Engineer: The target is gluconokinase from Agaribacter: MSDLTSKQTRLIVIMGVSGTGKSTLAENIAQRCQAVFVDADDFHSTQAKQMMSDGIPLTDDIRDQWILRLNAHIHTLLKNQQQCVVAYSGLISRQRKAVAACCDTSLSFLLDVSFDTLEKRLINRINAKQHFFNPALLQSQFDSFNPIGKDENITVLDGELSLDILVNQVLDSVNKA

The starting design is a 64-residue minibinder: MRRRDETPDFRMVYAMALEAILVRTGGDAEAARRYMRRLLREARRLRSDEDVMELFRREARRLR

Computed backbone of the complex, before any changes:
Amino acid sequence: MSDLTSKQTRLIVIMGVSGTGKSTLAENIAQRCQAVFVDADDFHSTQAKQMMSDGIPLTDDIRDQWILRLNAHIHTLLKNQQQCVVAYSGLISRQRKAVAACCDTSLSFLLDVSFDTLEKRLINRINAKQHFFNPALLQSQFDSFNPIGKDENITVLDGELSLDILVNQVLDSVNKA
Amino acid sequence: MRRRDETPDFRMVYAMALEAILVRTGGDAEAARRYMRRLLREARRLRSDEDVMELFRREARRLR
Repeated sequence: MSDLTSKQTRLIVIMGVSGTGKSTLAENIAQRCQAVFVDADDFHSTQAKQMMSDGIPLTDDIRDQWILRLNAHIHTLLKNQQQCVVAYSGLISRQRKAVAACCDTSLSFLLDVSFDTLEKRLINRINAKQHFFNPALLQSQFDSFNPIGKDENITVLDGELSLDILVNQVLDSVNKA
Repeated sequence: MRRRDETPDFRMVYAMALEAILVRTGGDAEAARRYMRRLLREARRLRSDEDVMELFRREARRLR
């Protein structure tokens, strides 16, 4: 951890839908790297949080402002010589590209799990009342989702692997970058 | 060569659809599984990712 050069990776982005474990992975990577964990969900405005709680879909303008706030925070951390690990859902292509572009040395990962694993995790969260879900928000997510483009440099991680293995795979990619 | 439903992109779309169905069925996992298996069979017959996305958007609208 003591040999950081100017060309080392300074921004790691962990993406995934609900139930993939992206925040847990990102937080653990940040702990291993002594980097700052950044959860994109913390950067929604009070208005946006209220809209989501009320089941009102976010507009494109509100989502763009959310990303601007996130990226402003990332830039502040990078200016202060800190490394960042960001957990972000990654549904919209232009937003994925804007987050990755905060740093020339960014690496982006998509955490992928099987249908069975997603199903189990989502059912458990709904039964435990740990998941707020509104049909109108889901329709907005479907309408907004952009598939991963071939021009996007995103490494897919097998989310069925243990947390320790996943952390090591990300760090191995960082060291080879 | 790779089937569309085996890519991370499809898993993201399927996760969103599964969540919608689980909420609409009150958490009935068996009903949700049956519905998703049917959608998966329909998606496999489609030629483009755009057609698959429209299938899932249409089905989400019907579930409202």

Where does it sit?

Analyst: All structures and binding effects here come from prediction, not laboratory measurement. The binder's first helix lies along a largely hydrophobic surface that includes the target's V17, F115, L118, L122, F142 and F145, with acidic D112 and E119 alongside. Its second and third helices add contacts on either side. Each candidate is compared with the baseline, the best design so far.

Engineer: What does M12->Q do in the binder's first helix?

Analyst: It is computed to be unfavorable, so the baseline stays. M12 rests against the target's V17, L110 and F145. With polar glutamine there, the binder has no reliably predicted placement, so contacts cannot tell us why.

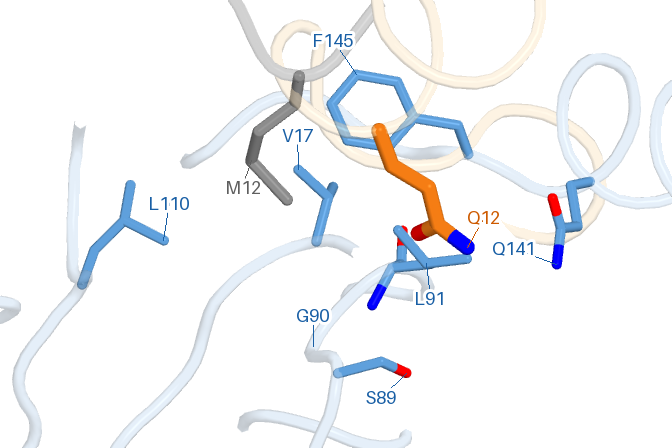
M12->Q laid onto the earlier design's pose near V17, L110 and F145, with the old side chain gray, the new one orange and target residues blue. In every panel, a dashed line is a polar contact in that particular model; the discussion ignores those that don't recur across predictions.

Engineer: And V13->M, one position along?

Analyst: That is computed to be strongly favorable and becomes the baseline. Both side chains touch the target's F142 and F145, but longer, flexible methionine probably fits the rings more closely. The binder's A20 and V23 also gain contact with target P135, although its R57 loses a hydrogen bond to the backbone of F142.

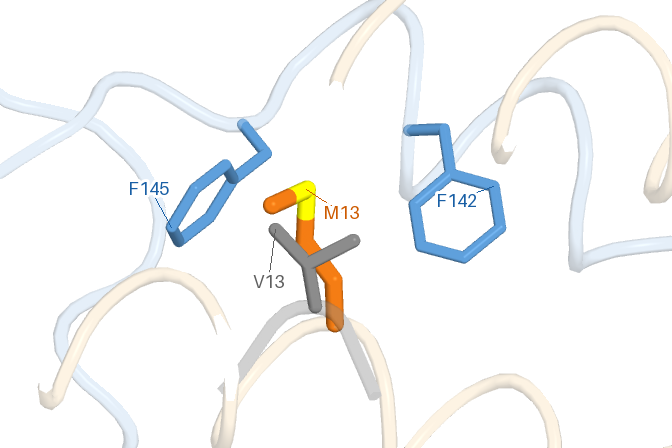
V13->M beside the target's F142 and F145.

Engineer: How does M16->F + F56->I fare?

Analyst: The pair is computed to be strongly unfavorable and is dropped. In the baseline, M16 nestles among the target's L91, Q141 and F142, and F56, in the third helix, also meets F142. The candidate cannot be placed with confidence. A rigid ring might crowd position 16, or isoleucine might leave a gap at 56, but the effects cannot be separated.

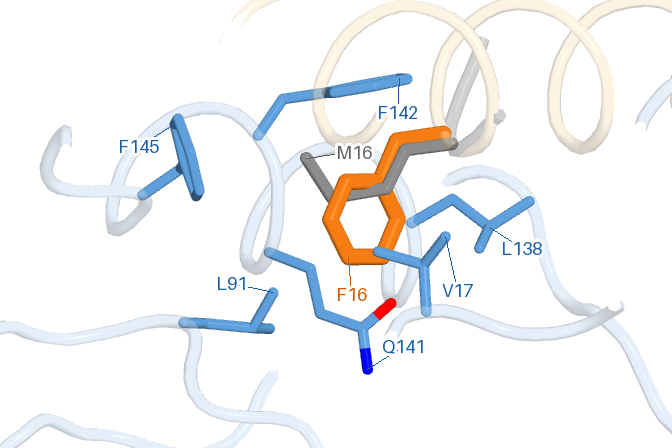
M16->F among target residues including L91, Q141 and F142.

Engineer: What about M36->R in the second helix?

Analyst: This replacement is computed to be favorable and joins M13 in the baseline. Methionine has no consistent contact with the target here. Arginine lies against target F115 and forms salt bridges with D116 and E119. Its long stem and positive tip seem well matched to an aromatic ring bordered by acids.

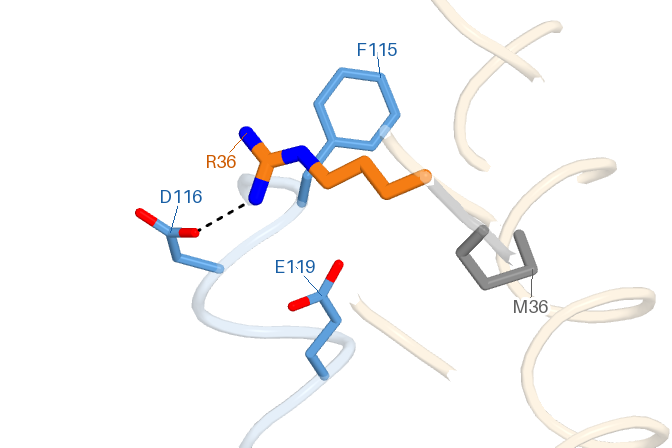
M36->R with the target's F115, D116 and E119.

Engineer: What happens with A20->Y in the first helix?

Analyst: The effect is computed to be unfavorable, so alanine stays. A20 touches the target's P135, and tyrosine keeps that contact while reaching L138 too. The added contact does not explain the setback, though a bulky side chain may be awkward to accommodate here.

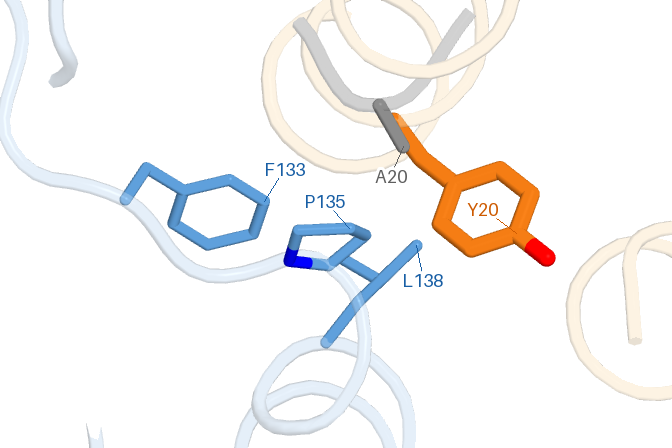
A20->Y near the target's F133, P135 and L138.

Engineer: And R11->Q + F56->L?

Analyst: Together they are computed to be strongly unfavorable, and neither is kept. The binder's R11 forms a salt bridge with target D112 and touches S114 and F115. Glutamine retains F115 but offers D112 only an uncharged hydrogen bond. Meanwhile, leucine at 56 just grazes the target's F142, which phenylalanine sits against. Either loss could matter.

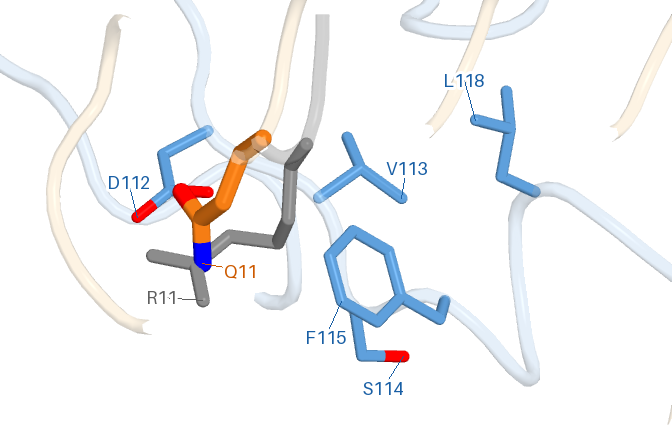
R11->Q beside the target's D112, S114 and F115.

Engineer: How about A20->L + A29->E?

Analyst: This candidate is computed to be strongly unfavorable, leaving the baseline as it is. Like tyrosine, leucine at 20 adds the target's L138 to the P135 contact. In the second helix, A29 only brushes target I123, whereas glutamate presses against it. Bulk at 20 or a charge beside a hydrophobic residue could be responsible.

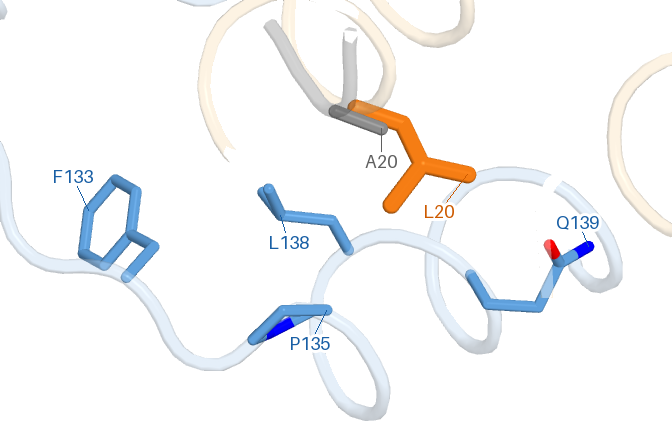
A20->L near the target's P135 and L138.

Engineer: What does M16->L do alone?

Analyst: It is computed to be neutral and is not adopted. Leucine keeps methionine's contacts with the target's L91 and F142 but loses Q141. A similarly sized hydrophobic side chain apparently serves about as well.

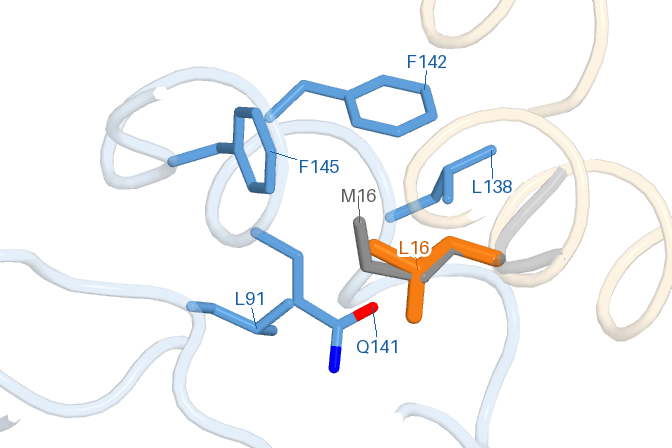
M16->L among target residues including L91, Q141 and F142.

Engineer: And M12->Q, now that the baseline carries M13 and R36?

Analyst: Here it is computed to be neutral, and methionine stays. Glutamine meets the same target residues, V17, L110 and F145. The earlier penalty thus depends on context; perhaps the improved interface now holds the helix in place with either side chain.

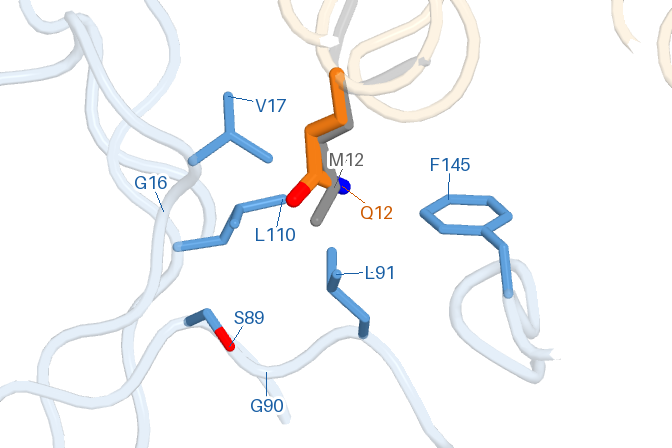
M12->Q with target residues including V17, L110 and F145.

Engineer: What comes of reversing a first-helix charge with E19->R?

Analyst: The reversal is computed to make little difference and is not carried forward. Both residues lie against the target's L122 and F133, and arginine also reaches S18. That suggests the side chain's carbon stem matters more than the sign of its charge.

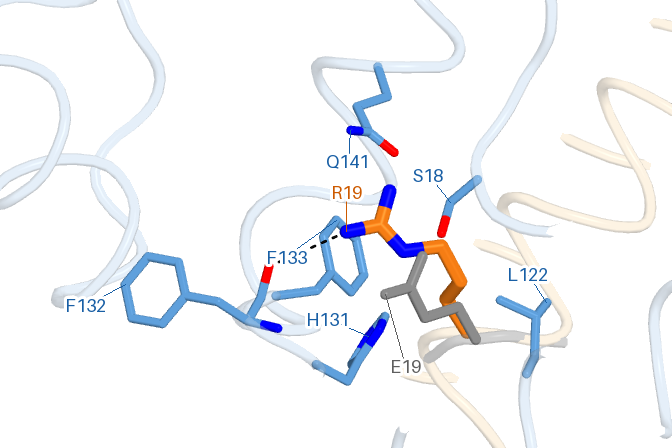
E19->R near the target's S18, L122 and F133.

Engineer: And L22->E, further along that helix?

Analyst: That is computed to be strongly unfavorable, so leucine remains. L22 fits against the target's L122, I123 and I126, while glutamate keeps only I126. The likely cost is lost hydrophobic packing, plus a charge on a patch with nothing to balance it.

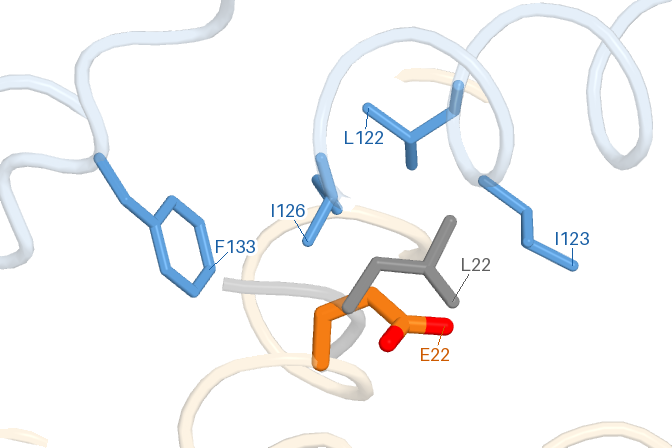
L22->E facing the target's L122, I123 and I126.

Engineer: How does D9->L + L39->M turn out?

Analyst: The combination is computed to be favorable, and both enter the baseline. Early in the first helix, D9 touches the target's F145 and P147 and hydrogen-bonds to the backbone of I148. Leucine gives up that bond but keeps the packing, plausibly suiting those nonpolar neighbors better. Position 39, in the second helix, has no steady hold on the target with either residue. It could still act through the binder's fold, so neither replacement gets sole credit.

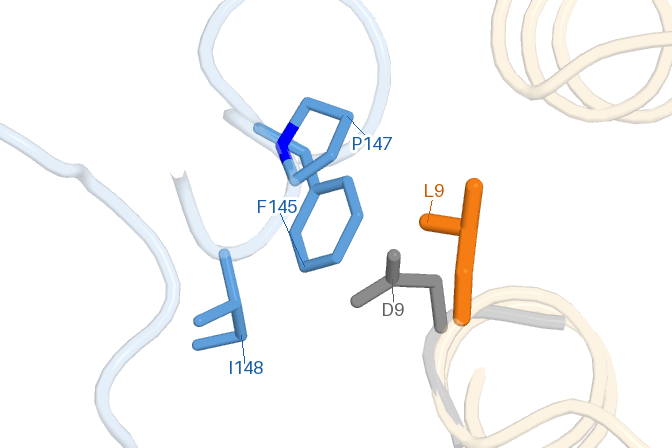
D9->L beside the target's F145, P147 and I148.

Engineer: What about R64->N, at the binder's C-terminus?

Analyst: It is computed to be neutral, and the baseline holds. Arginine only skims the target's Q139, and asparagine skims A136 instead, so little is gained or lost.

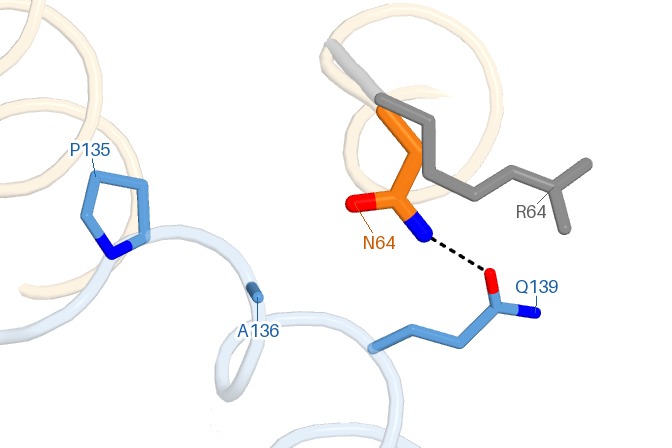
R64->N near the target's A136 and Q139.

Engineer: How does M12->Q behave with L9 and M39 present?

Analyst: Again the result is computed to be neutral, and it is left out. Glutamine, close to methionine in length, preserves the contacts with the target's V17, L110 and F145.

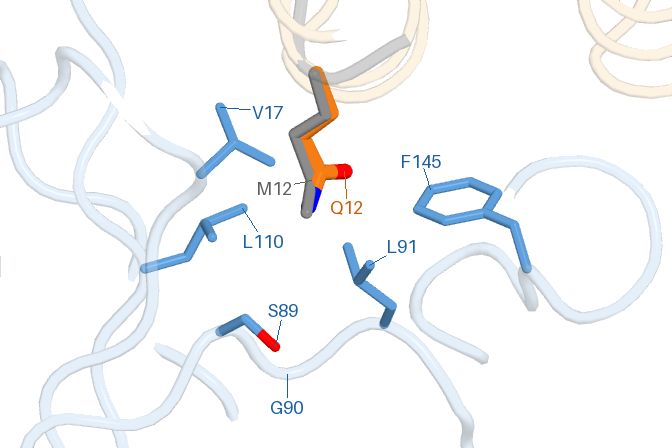
M12->Q amid target residues including V17, L110 and F145.

Engineer: And M16->L on this baseline?

Analyst: No appreciable change is computed, so M16 stays. Methionine now touches the target's V17, L91, Q141, F142 and F145. Leucine gives up Q141 and F145, which suggests that those particular contacts are dispensable at this position.

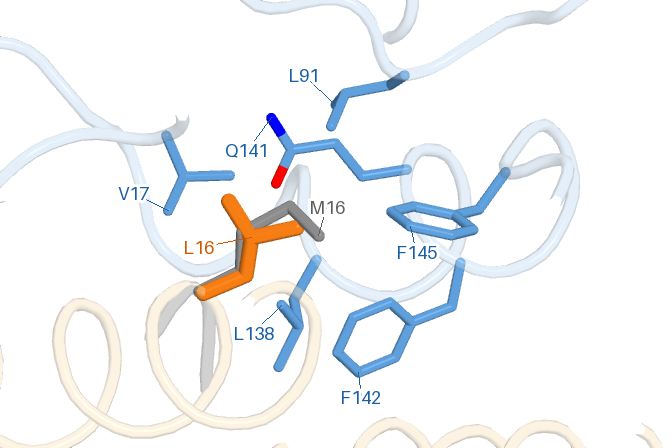
M16->L with target residues including V17, L91, F142 and F145.

Engineer: What does R64->S do?

Analyst: This too is computed to be neutral and is not taken up. Serine, like arginine, makes only glancing contact with the target's Q139, consistent with a chain end that contributes little.

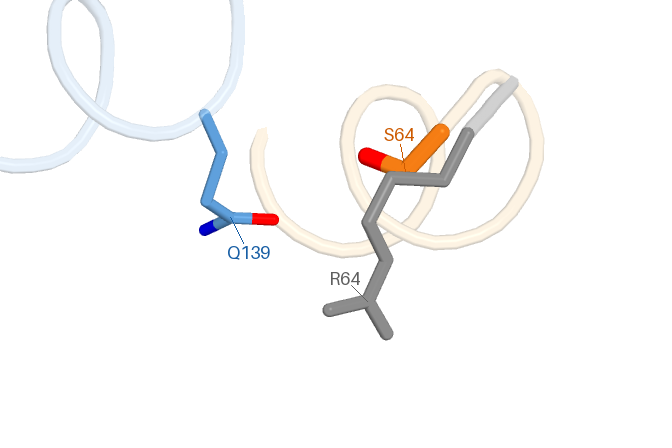
R64->S near the target's Q139.

Engineer: Which design comes out best overall?

Analyst: The one carrying D9->L + V13->M + M36->R + L39->M. It is computed to be far more favorable than the start, with a confidently predicted interface. Its sequence is: MRRRDETPLFRMMYAMALEAILVRTGGDAEAARRYRRRMLREARRLRSDEDVMELFRREARRLR

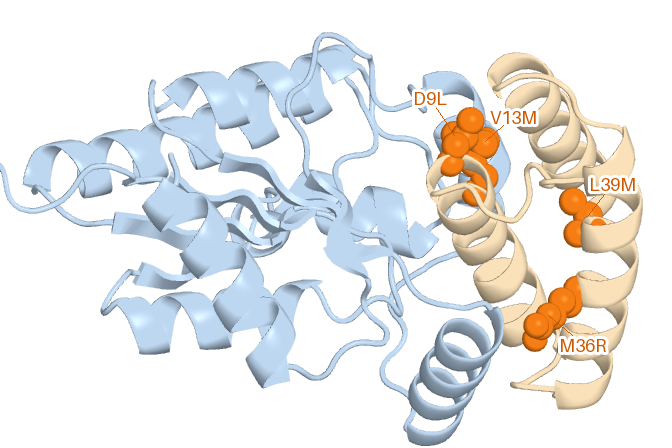
The whole final complex, with the target pale blue, the binder pale orange and side chains that differ from the start as orange spheres.

Engineer: So what does this target want from a binder?

Analyst: The predictions favor a hydrophobic face along the binder's first helix, with positive charges beside it. They prefer methionine to valine at 13, against the target's F142 and F145, and leucine to glutamate at 22, against L122, I123 and I126. Methionine or leucine suits 16, by the target's L91 and F142. Leucine at 9 fits by the target's F145 and P147, though its support comes only alongside M39.

They also favor arginine at 36, paired with the target's D116 and E119. The binder's R11, facing D112, and F56, facing F142, look worth keeping, although neither is replaced alone.

Binder position 19 accepts glutamate or arginine, 64 is permissive, and 12 tolerates glutamine only on the improved baselines. The predictions argue against a negative charge at 22 and a bulky residue such as tyrosine at 20, where alanine suffices against the target's P135. Phenylalanine at 16 and glutamate at 29 remain suspect, since each appears only in a pair computed to be strongly unfavorable.